Nanobody design against a TerB family tellurite resistance protein

The target is a TerB family tellurite resistance protein from a Saprospirales bacterium, possibly a single domain of it: MKDNLSFDEFICITLLYAANANEEFTPKEKATIIKSVSITTYEKIYAIFDKMSDFEALETIMAYKGIHYPTSDRKQEVLDKIESIFKVDNAYDIVEKEIFHFLEKLL

The starting nanobody, numbered sequentially rather than by an antibody scheme: QVQLQESGGGLVQAGGSLRLSCAASGSVSSIEAAGWYRQAPGKEREFVAAIILDSITEYADSVKGRFTISRDNAKNTVYLQMNSLKPEDTAVYYCAVIIDRDYITLYWGQGTQVTVSS

Predicted complex (target, then binder):
Amino acid sequence: MKDNLSFDEFICITLLYAANANEEFTPKEKATIIKSVSITTYEKIYAIFDKMSDFEALETIMAYKGIHYPTSDRKQEVLDKIESIFKVDNAYDIVEKEIFHFLEKLL
Amino acid sequence: QVQLQESGGGLVQAGGSLRLSCAASGSVSSIEAAGWYRQAPGKEREFVAAIILDSITEYADSVKGRFTISRDNAKNTVYLQMNSLKPEDTAVYYCAVIIDRDYITLYWGQGTQVTVSS
């Protein structure tokens, strides 16, 4: 049993949540996540994420953020990656901006 | 410092309706996200419905079309409207919330019993 997610695993579940928030999980978003973490990490975490509700994914992010964010630089790295996911989808619309702000507060 | 109070449970005949409420009080600025879970005796807790921010809703397949989650921001209260109830909906229903400015703790209610008789 894994007690903690690694930083790359935590990034992966966070990016998967962001990509799925607008109901448009695309091949471009998948490729972007894989480039950020690795195919091995992606496959492991997707199998877990796919069995979760969105609310359960938020629970997981909340549980691990304190472990993985000792500095503002690491938080900004994750936020930059989230924003790049939203920009892959054409327009970075009002709903995605609300989700970004929410994740910025949550992280 | 945050208390959640569920209400609205009870006994209802199959085909009937109930409306569950989950009111947050204490040191509550605003509810950012809320979910409903249920647990029947001898079963694992299962997800029922969630509302994230004001507009993003999610439902378990077993309740889609029958249950509606909503919120009243002025009252810091989340609702679950349950229509067309079936005996398999019998469970203790729990609400869970994420509060603005307290993103470390997921707050849980104590549960409210819903019993659907055939």

Every structure and outcome here is computed, and none rests on a binding measurement.

Mutant 1. Ile104Ser, in CDR3, comes out ahead of the starting design in the prediction. Both side chains only graze target Met62 and Lys65. Elsewhere, binder Phe47 gains packing on target Phe55, binder Ala33 and Ala96 lose theirs, and binder Glu32 gives up its salt bridge to target Lys105. These shifts do not explain the gain. The mutant becomes the template, the best design so far, on which the next mutations are made and judged.

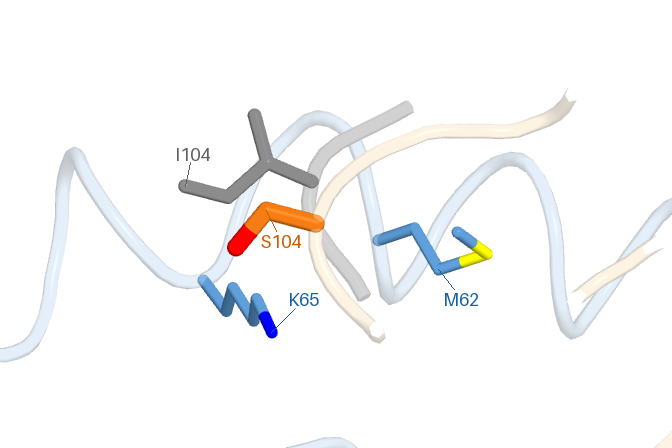
Ile104Ser beside target Met62 and Lys65, with the old side chain in gray, the new one in orange and target residues in blue. Dashes in these pictures mark polar contacts in a single prediction; some don't hold up in repeat predictions, and the text doesn't count them.

Mutant 2. With Leu53Gly and Ile56Asn in CDR2, predicted binding is much weaker. Binder Leu53 packs on target Glu98, Ile99 and Phe102, and binder Ile56 on target Val95 and Ile99. Glycine holds no steady contact, and asparagine merely brushes target Asp54. Uncovering this largely hydrophobic patch is the likely cost, though the two mutations cannot be separated. The template stays.

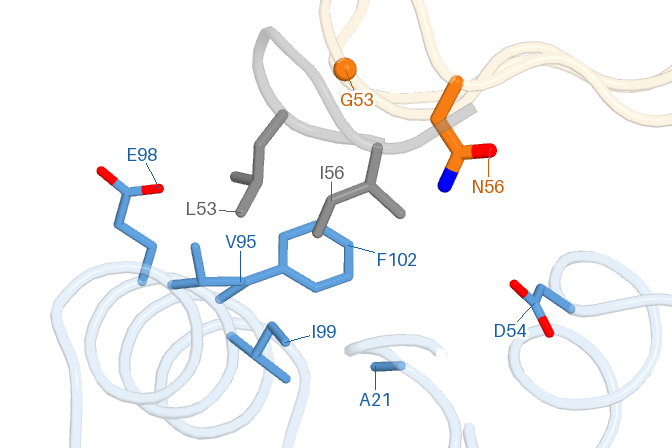
Leu53Gly and Ile56Asn with target Asp54, Val95, Glu98, Ile99 and Phe102.

Mutant 3. Asp54Glu and Ile56Arg in CDR2, with Thr105Ser and Leu106Met in CDR3, give what is expected to be a stronger binder. Binder Arg56 trades the packing on target Val95 and Ile99 for a hydrogen bond to the backbone of target Ala21. The other mutations change little locally: binder position 54 still has no steady contact, 105 still grazes target Met62, and 106 still packs on target Phe55 and Glu59. Arginine's long reach and hydrogen-bond donors make it a plausible contributor, but it is not tested alone. All four mutations enter the template.

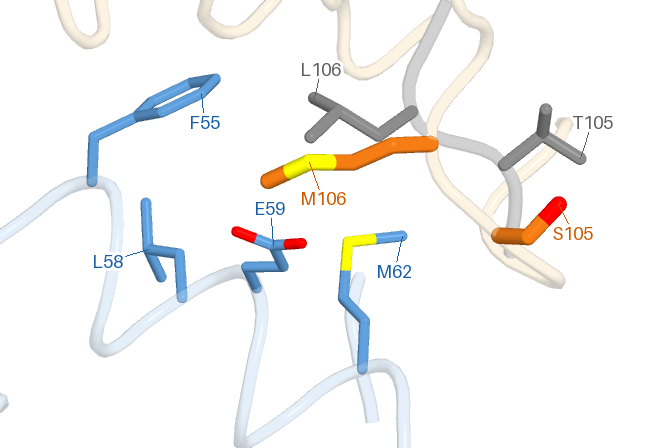
Leu106Met and Thr105Ser with target Phe55, Leu58, Glu59 and Met62.

Mutant 4. Glu58Ser, in CDR2, reduces predicted binding. The glutamate packs on target Ser53 and Asp54 and hydrogen-bonds to the backbone of target Asp54 and Phe55, whereas serine makes no steady contact. Removing a negative charge next to target Asp54 might seem helpful, but the contacts that the longer side chain can reach apparently outweigh the repulsion. The template keeps Glu58.

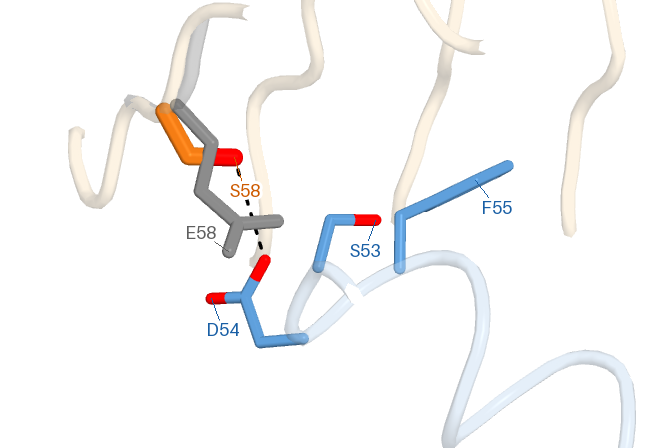
Glu58Ser with target Ser53, Asp54 and Phe55.

Mutant 5. Ala50Ser, in CDR2, leaves predicted binding essentially unchanged. Serine packs on target Phe55 as alanine does, so there seems to be room for a hydroxyl. Binder Glu58 loses its packing on target Asp54 and its hydrogen bond to the target Phe55 backbone, at no evident net cost. The mutation is not adopted.

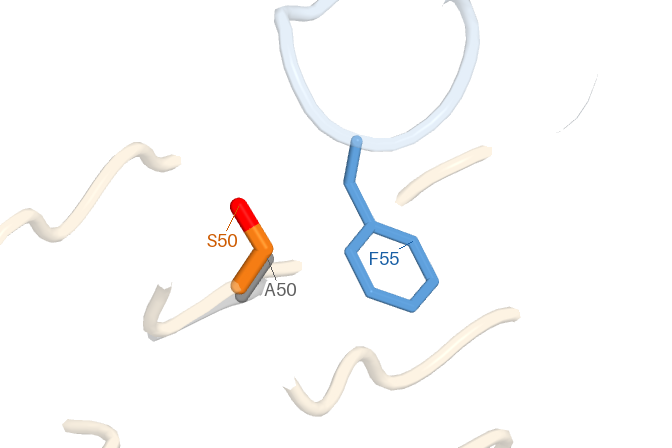
Ala50Ser against target Phe55.

Mutant 6. Ala34Pro in CDR1, with Asp100Leu, Tyr103Leu and Ser105Gln in CDR3, comes out far behind in the prediction. The complex cannot be modelled reliably, so the new contacts are unknown. In the template, binder Asp100 forms a salt bridge with target Lys105, and binder Tyr103 packs on target Lys105 and Leu106 while its backbone bonds to target Lys65. The other two positions hardly reach the target. Losing the charge pair or distorting the backbone with proline could each be responsible. None of the four is kept.

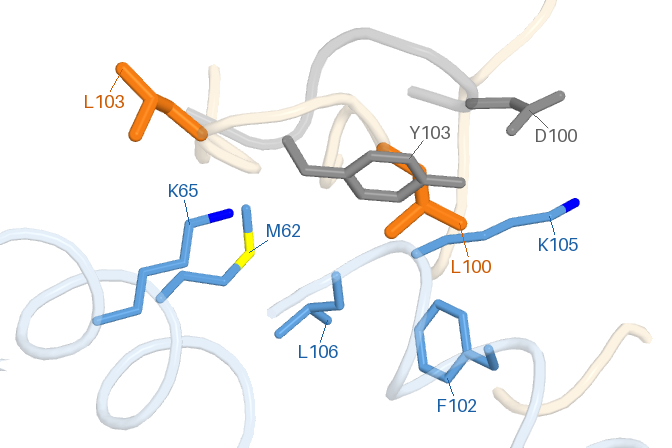
Tyr103Leu and Asp100Leu, laid onto the template's pose, with target Lys65, Phe102, Lys105 and Leu106.

Mutant 7. With Tyr103Leu alone, predicted binding is about the same. Leucine only skims target Lys65, Lys105 and Leu107, but the backbone of binder Ser104 takes over the hydrogen bond to target Lys65, and binder Ile52 and Ile98 gain packing on target Phe102 and Phe55, respectively. The tyrosine therefore looks dispensable, and its loss alone does not account for mutant 6. The template is unchanged.

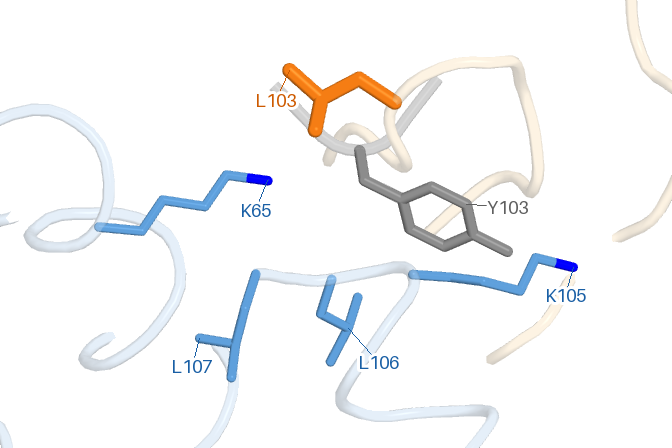
Tyr103Leu, with the old binder laid onto the new pose, near target Lys65, Lys105, Leu106 and Leu107.

Mutant 8. Leu53Phe, in CDR2, comes out level with the template in the prediction. Either side chain packs on target Phe102, while binder Ile52 loses its contact with target Leu58. An aromatic ring seems to offer no advantage over leucine, which stays.

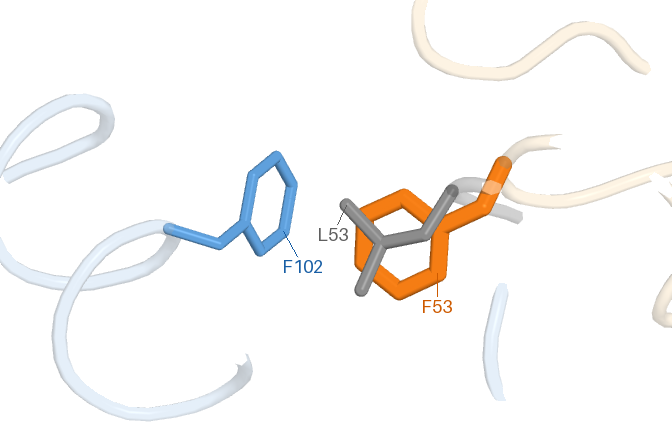
Leu53Phe against target Phe102.

Mutant 9. Glu32Met, in CDR1, improves predicted binding. The glutamate, without a salt bridge since mutant 1, packs only on target Phe102. Methionine covers target Phe102, Lys105 and Leu106, and its flexible nonpolar chain probably suits this surface, including the aliphatic stem of the lysine, better than a carboxylate does. Binder Tyr103 lets go of target Lys105 and Leu106, and binder Arg56 gains a salt bridge to target Asp54. This mutant is the new template.

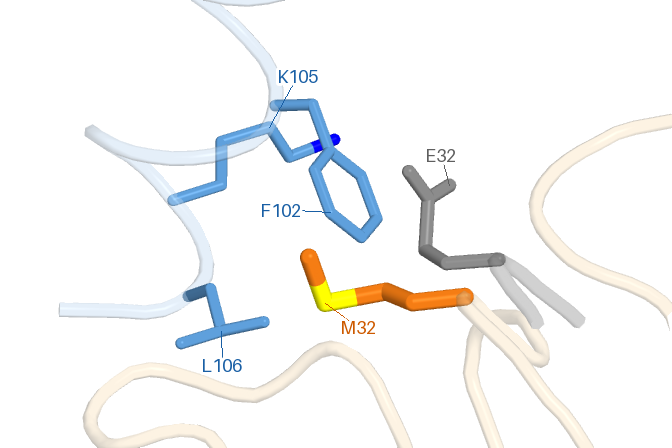
Glu32Met with target Phe102, Lys105 and Leu106.

Mutant 10. Val28Ile in CDR1 and Arg56Ile in CDR2 yield what is expected to be a much weaker binder. Binder position 28 has no steady contact in either form. Ile56 returns to target Val95 and Ile99, giving up arginine's hydrogen bond and packing at target Ala21 and its salt bridge to target Asp54. Binder Met32 also slips off target Lys105 and Leu106. Losing the arginine is the likelier cause, although an indirect effect of Val28Ile cannot be excluded. Both mutations are dropped.

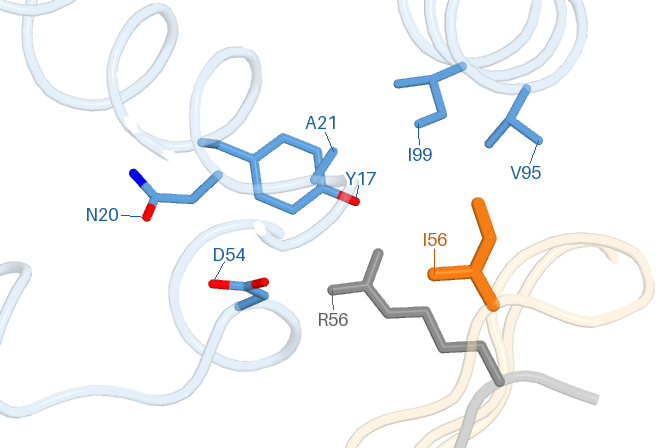
Arg56Ile with target Ala21, Asp54, Val95 and Ile99.

Mutant 11. Predicted binding is weaker with Met106Asn, in CDR3. Methionine packs on target Phe55 and Glu59, but asparagine retains only Glu59, and binder Ser104 loses its hydrogen bonds to target Lys65 and the target Lys105 backbone. Since leucine here also reaches target Phe55, the position seems to need a sizeable nonpolar side chain. Methionine remains in the template.

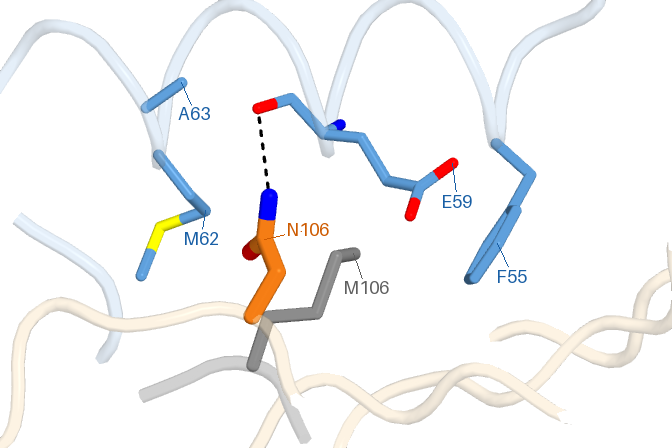
Met106Asn with target Phe55, Glu59 and Met62.

Mutant 12. Arg101Gln and Asp102Gly, in CDR3, come out ahead in the prediction. Neither position touches the target steadily before or after. Binder Ile98 gains packing on target Leu106, and binder Tyr103 loses its packing on target Lys65. Glycine may let the loop settle more easily, but the contacts offer no clear explanation. Both mutations join the template.

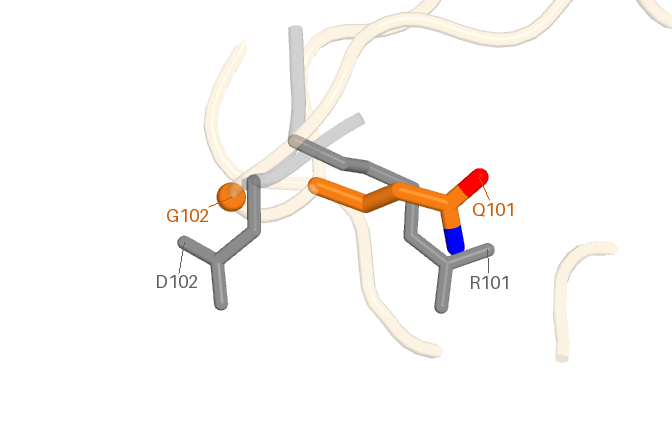
Arg101Gln and Asp102Gly, with no target residue close enough to be drawn.

Mutant 13. Arg56Ile and Glu58Asn in CDR2, with Ser104Asn and Met106Leu in CDR3, greatly reduce predicted binding. No dependable pose emerges. All four positions engage the target in the template: binder Arg56 at target Ala21, Glu58 at target Ser53 to Phe55, Ser104 at target Lys65, Lys105 and Leu106, and Met106 at target Phe55, Glu59 and Met62. Mutants 4 and 10 cast suspicion on the CDR2 pair, without proving it responsible. The template stands.

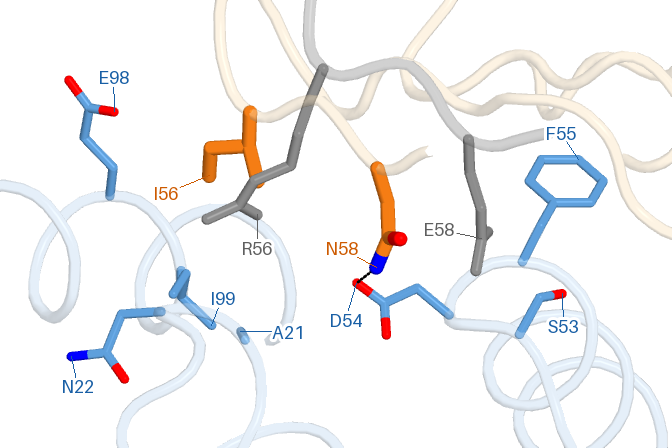
Glu58Asn and Arg56Ile with target Ala21, Ser53, Asp54, Phe55 and Ile99.

Mutant 14. Leu53Trp in CDR2, with Ile98Gly, Ser104Arg and Ser105Arg in CDR3, falls far behind in the prediction. Its placement on the target is uncertain. Glycine removes the side chain that packs on target Leu58, Met62 and Leu106, the arginines add positive charge near target Lys65 and Lys105, and tryptophan adds bulk by target Phe102. Any of these could contribute, and none is carried forward.

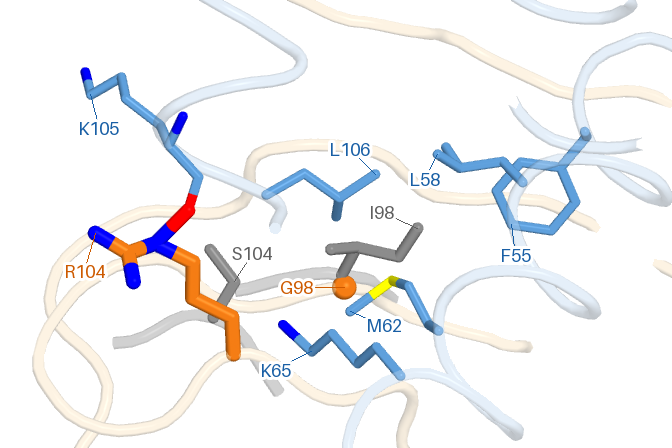
Ser104Arg and Ile98Gly with target Leu58, Met62, Lys65, Lys105 and Leu106.

Mutant 15. Gly35Ile, in CDR1, makes predicted binding much weaker. Isoleucine packs on target Phe55, which glycine only grazes, but binder Ala33 loses that ring and framework Tyr37 loses its packing on both target Phe55 and Glu56. The glycine probably leaves space that the ring needs, so filling it disrupts the neighboring contacts. The template keeps Gly35.

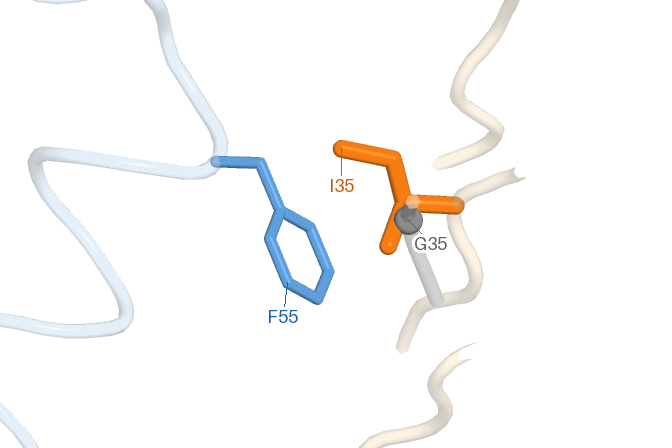
Gly35Ile against target Phe55.

Mutant 16. Ala96Trp, in CDR3, is expected to be a far weaker binder. Tryptophan still packs on target Phe55, and framework Arg45 now does too. However, binder Ala33 loses that contact, and binder Tyr37 loses its packing on target Glu56 and its hydrogen bond to target Glu59. As in mutant 15, added bulk appears to unseat the target helix. Alanine is retained.

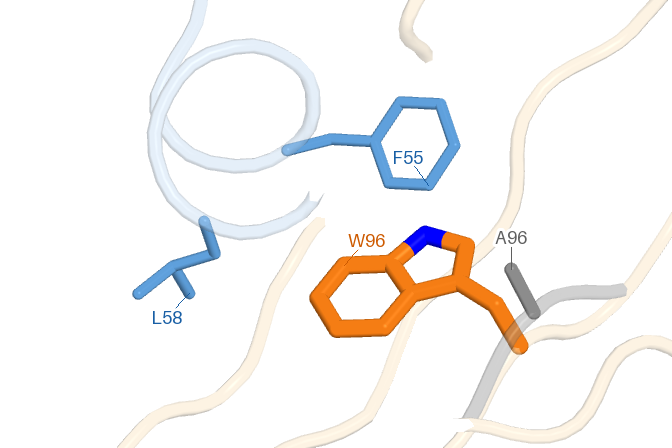
Ala96Trp with target Phe55 and Leu58.

Mutant 17. With Ala50Met, Leu53Phe and Glu58His in CDR2 and Ser104Phe in CDR3, predicted binding is sharply reduced. The model finds no convincing arrangement for the complex. Leu53Phe alone is neutral on an earlier template, which points toward the others. Methionine may crowd target Phe55, histidine may fail to reproduce glutamate's hydrogen bonds, and phenylalanine lacks serine's hydroxyl for bonding to the target Lys105 backbone. The template is again retained.

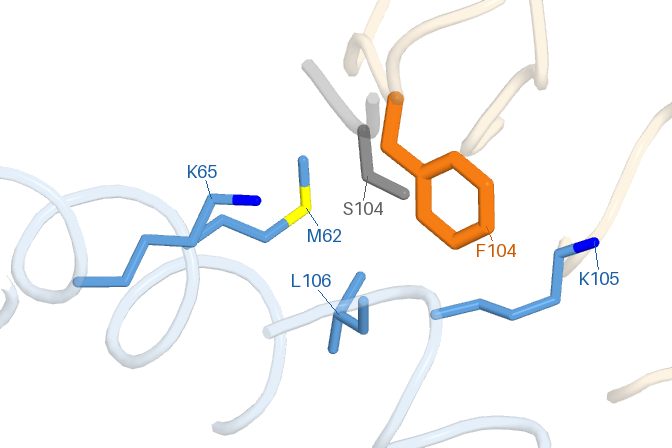
Ser104Phe with target Met62, Lys65, Lys105 and Leu106.

The best design overall is mutant 12, which comes out far ahead of the start in the prediction and has a confidently modelled interface. It carries Glu32Met, Asp54Glu, Ile56Arg, Arg101Gln, Asp102Gly, Ile104Ser, Thr105Ser and Leu106Met.

Its sequence is: QVQLQESGGGLVQAGGSLRLSCAASGSVSSIMAAGWYRQAPGKEREFVAAIILESRTEYADSVKGRFTISRDNAKNTVYLQMNSLKPEDTAVYYCAVIIDQGYSSMYWGQGTQVTVSS

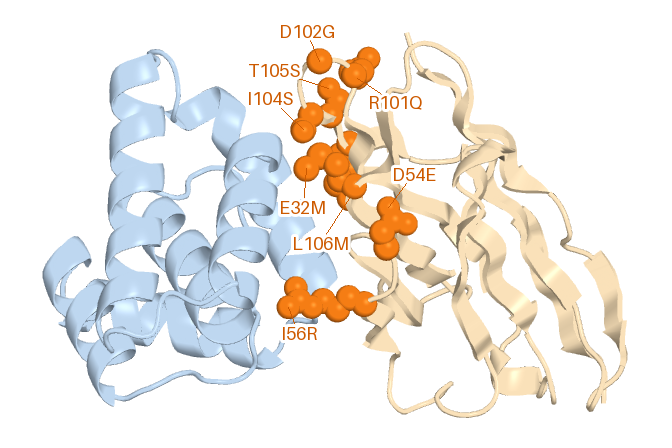
The whole final complex, with the target in pale blue, the binder in pale orange and side chains that differ from the start as orange spheres.

The predictions favor a binder that makes room for target Phe55. Small residues at binder positions 35, 50 and 96 accommodate the ring, with Ala33, Tyr37, Phe47 and a sizeable nonpolar residue such as Met106 around it. Nonpolar side chains at binder 32, 52, 53 and 98 cover target Leu58, Met62, Phe102 and Leu106. Methionine is preferred to glutamate at 32, and leucine and phenylalanine serve equally at 53.

For polar contacts, the predictions favor binder Arg56 and Glu58, both bonding to the target backbone, and serine over isoleucine at 104. Binder Asp100 pairs with target Lys105 and binder Tyr37 bonds to target Glu59, though neither is tested alone. The changes to avoid are adding bulk at binder 35 or 96, shortening Glu58, putting a short polar residue at 106 and, less certainly, giving up Arg56 or the nonpolar cover at 53 and 98.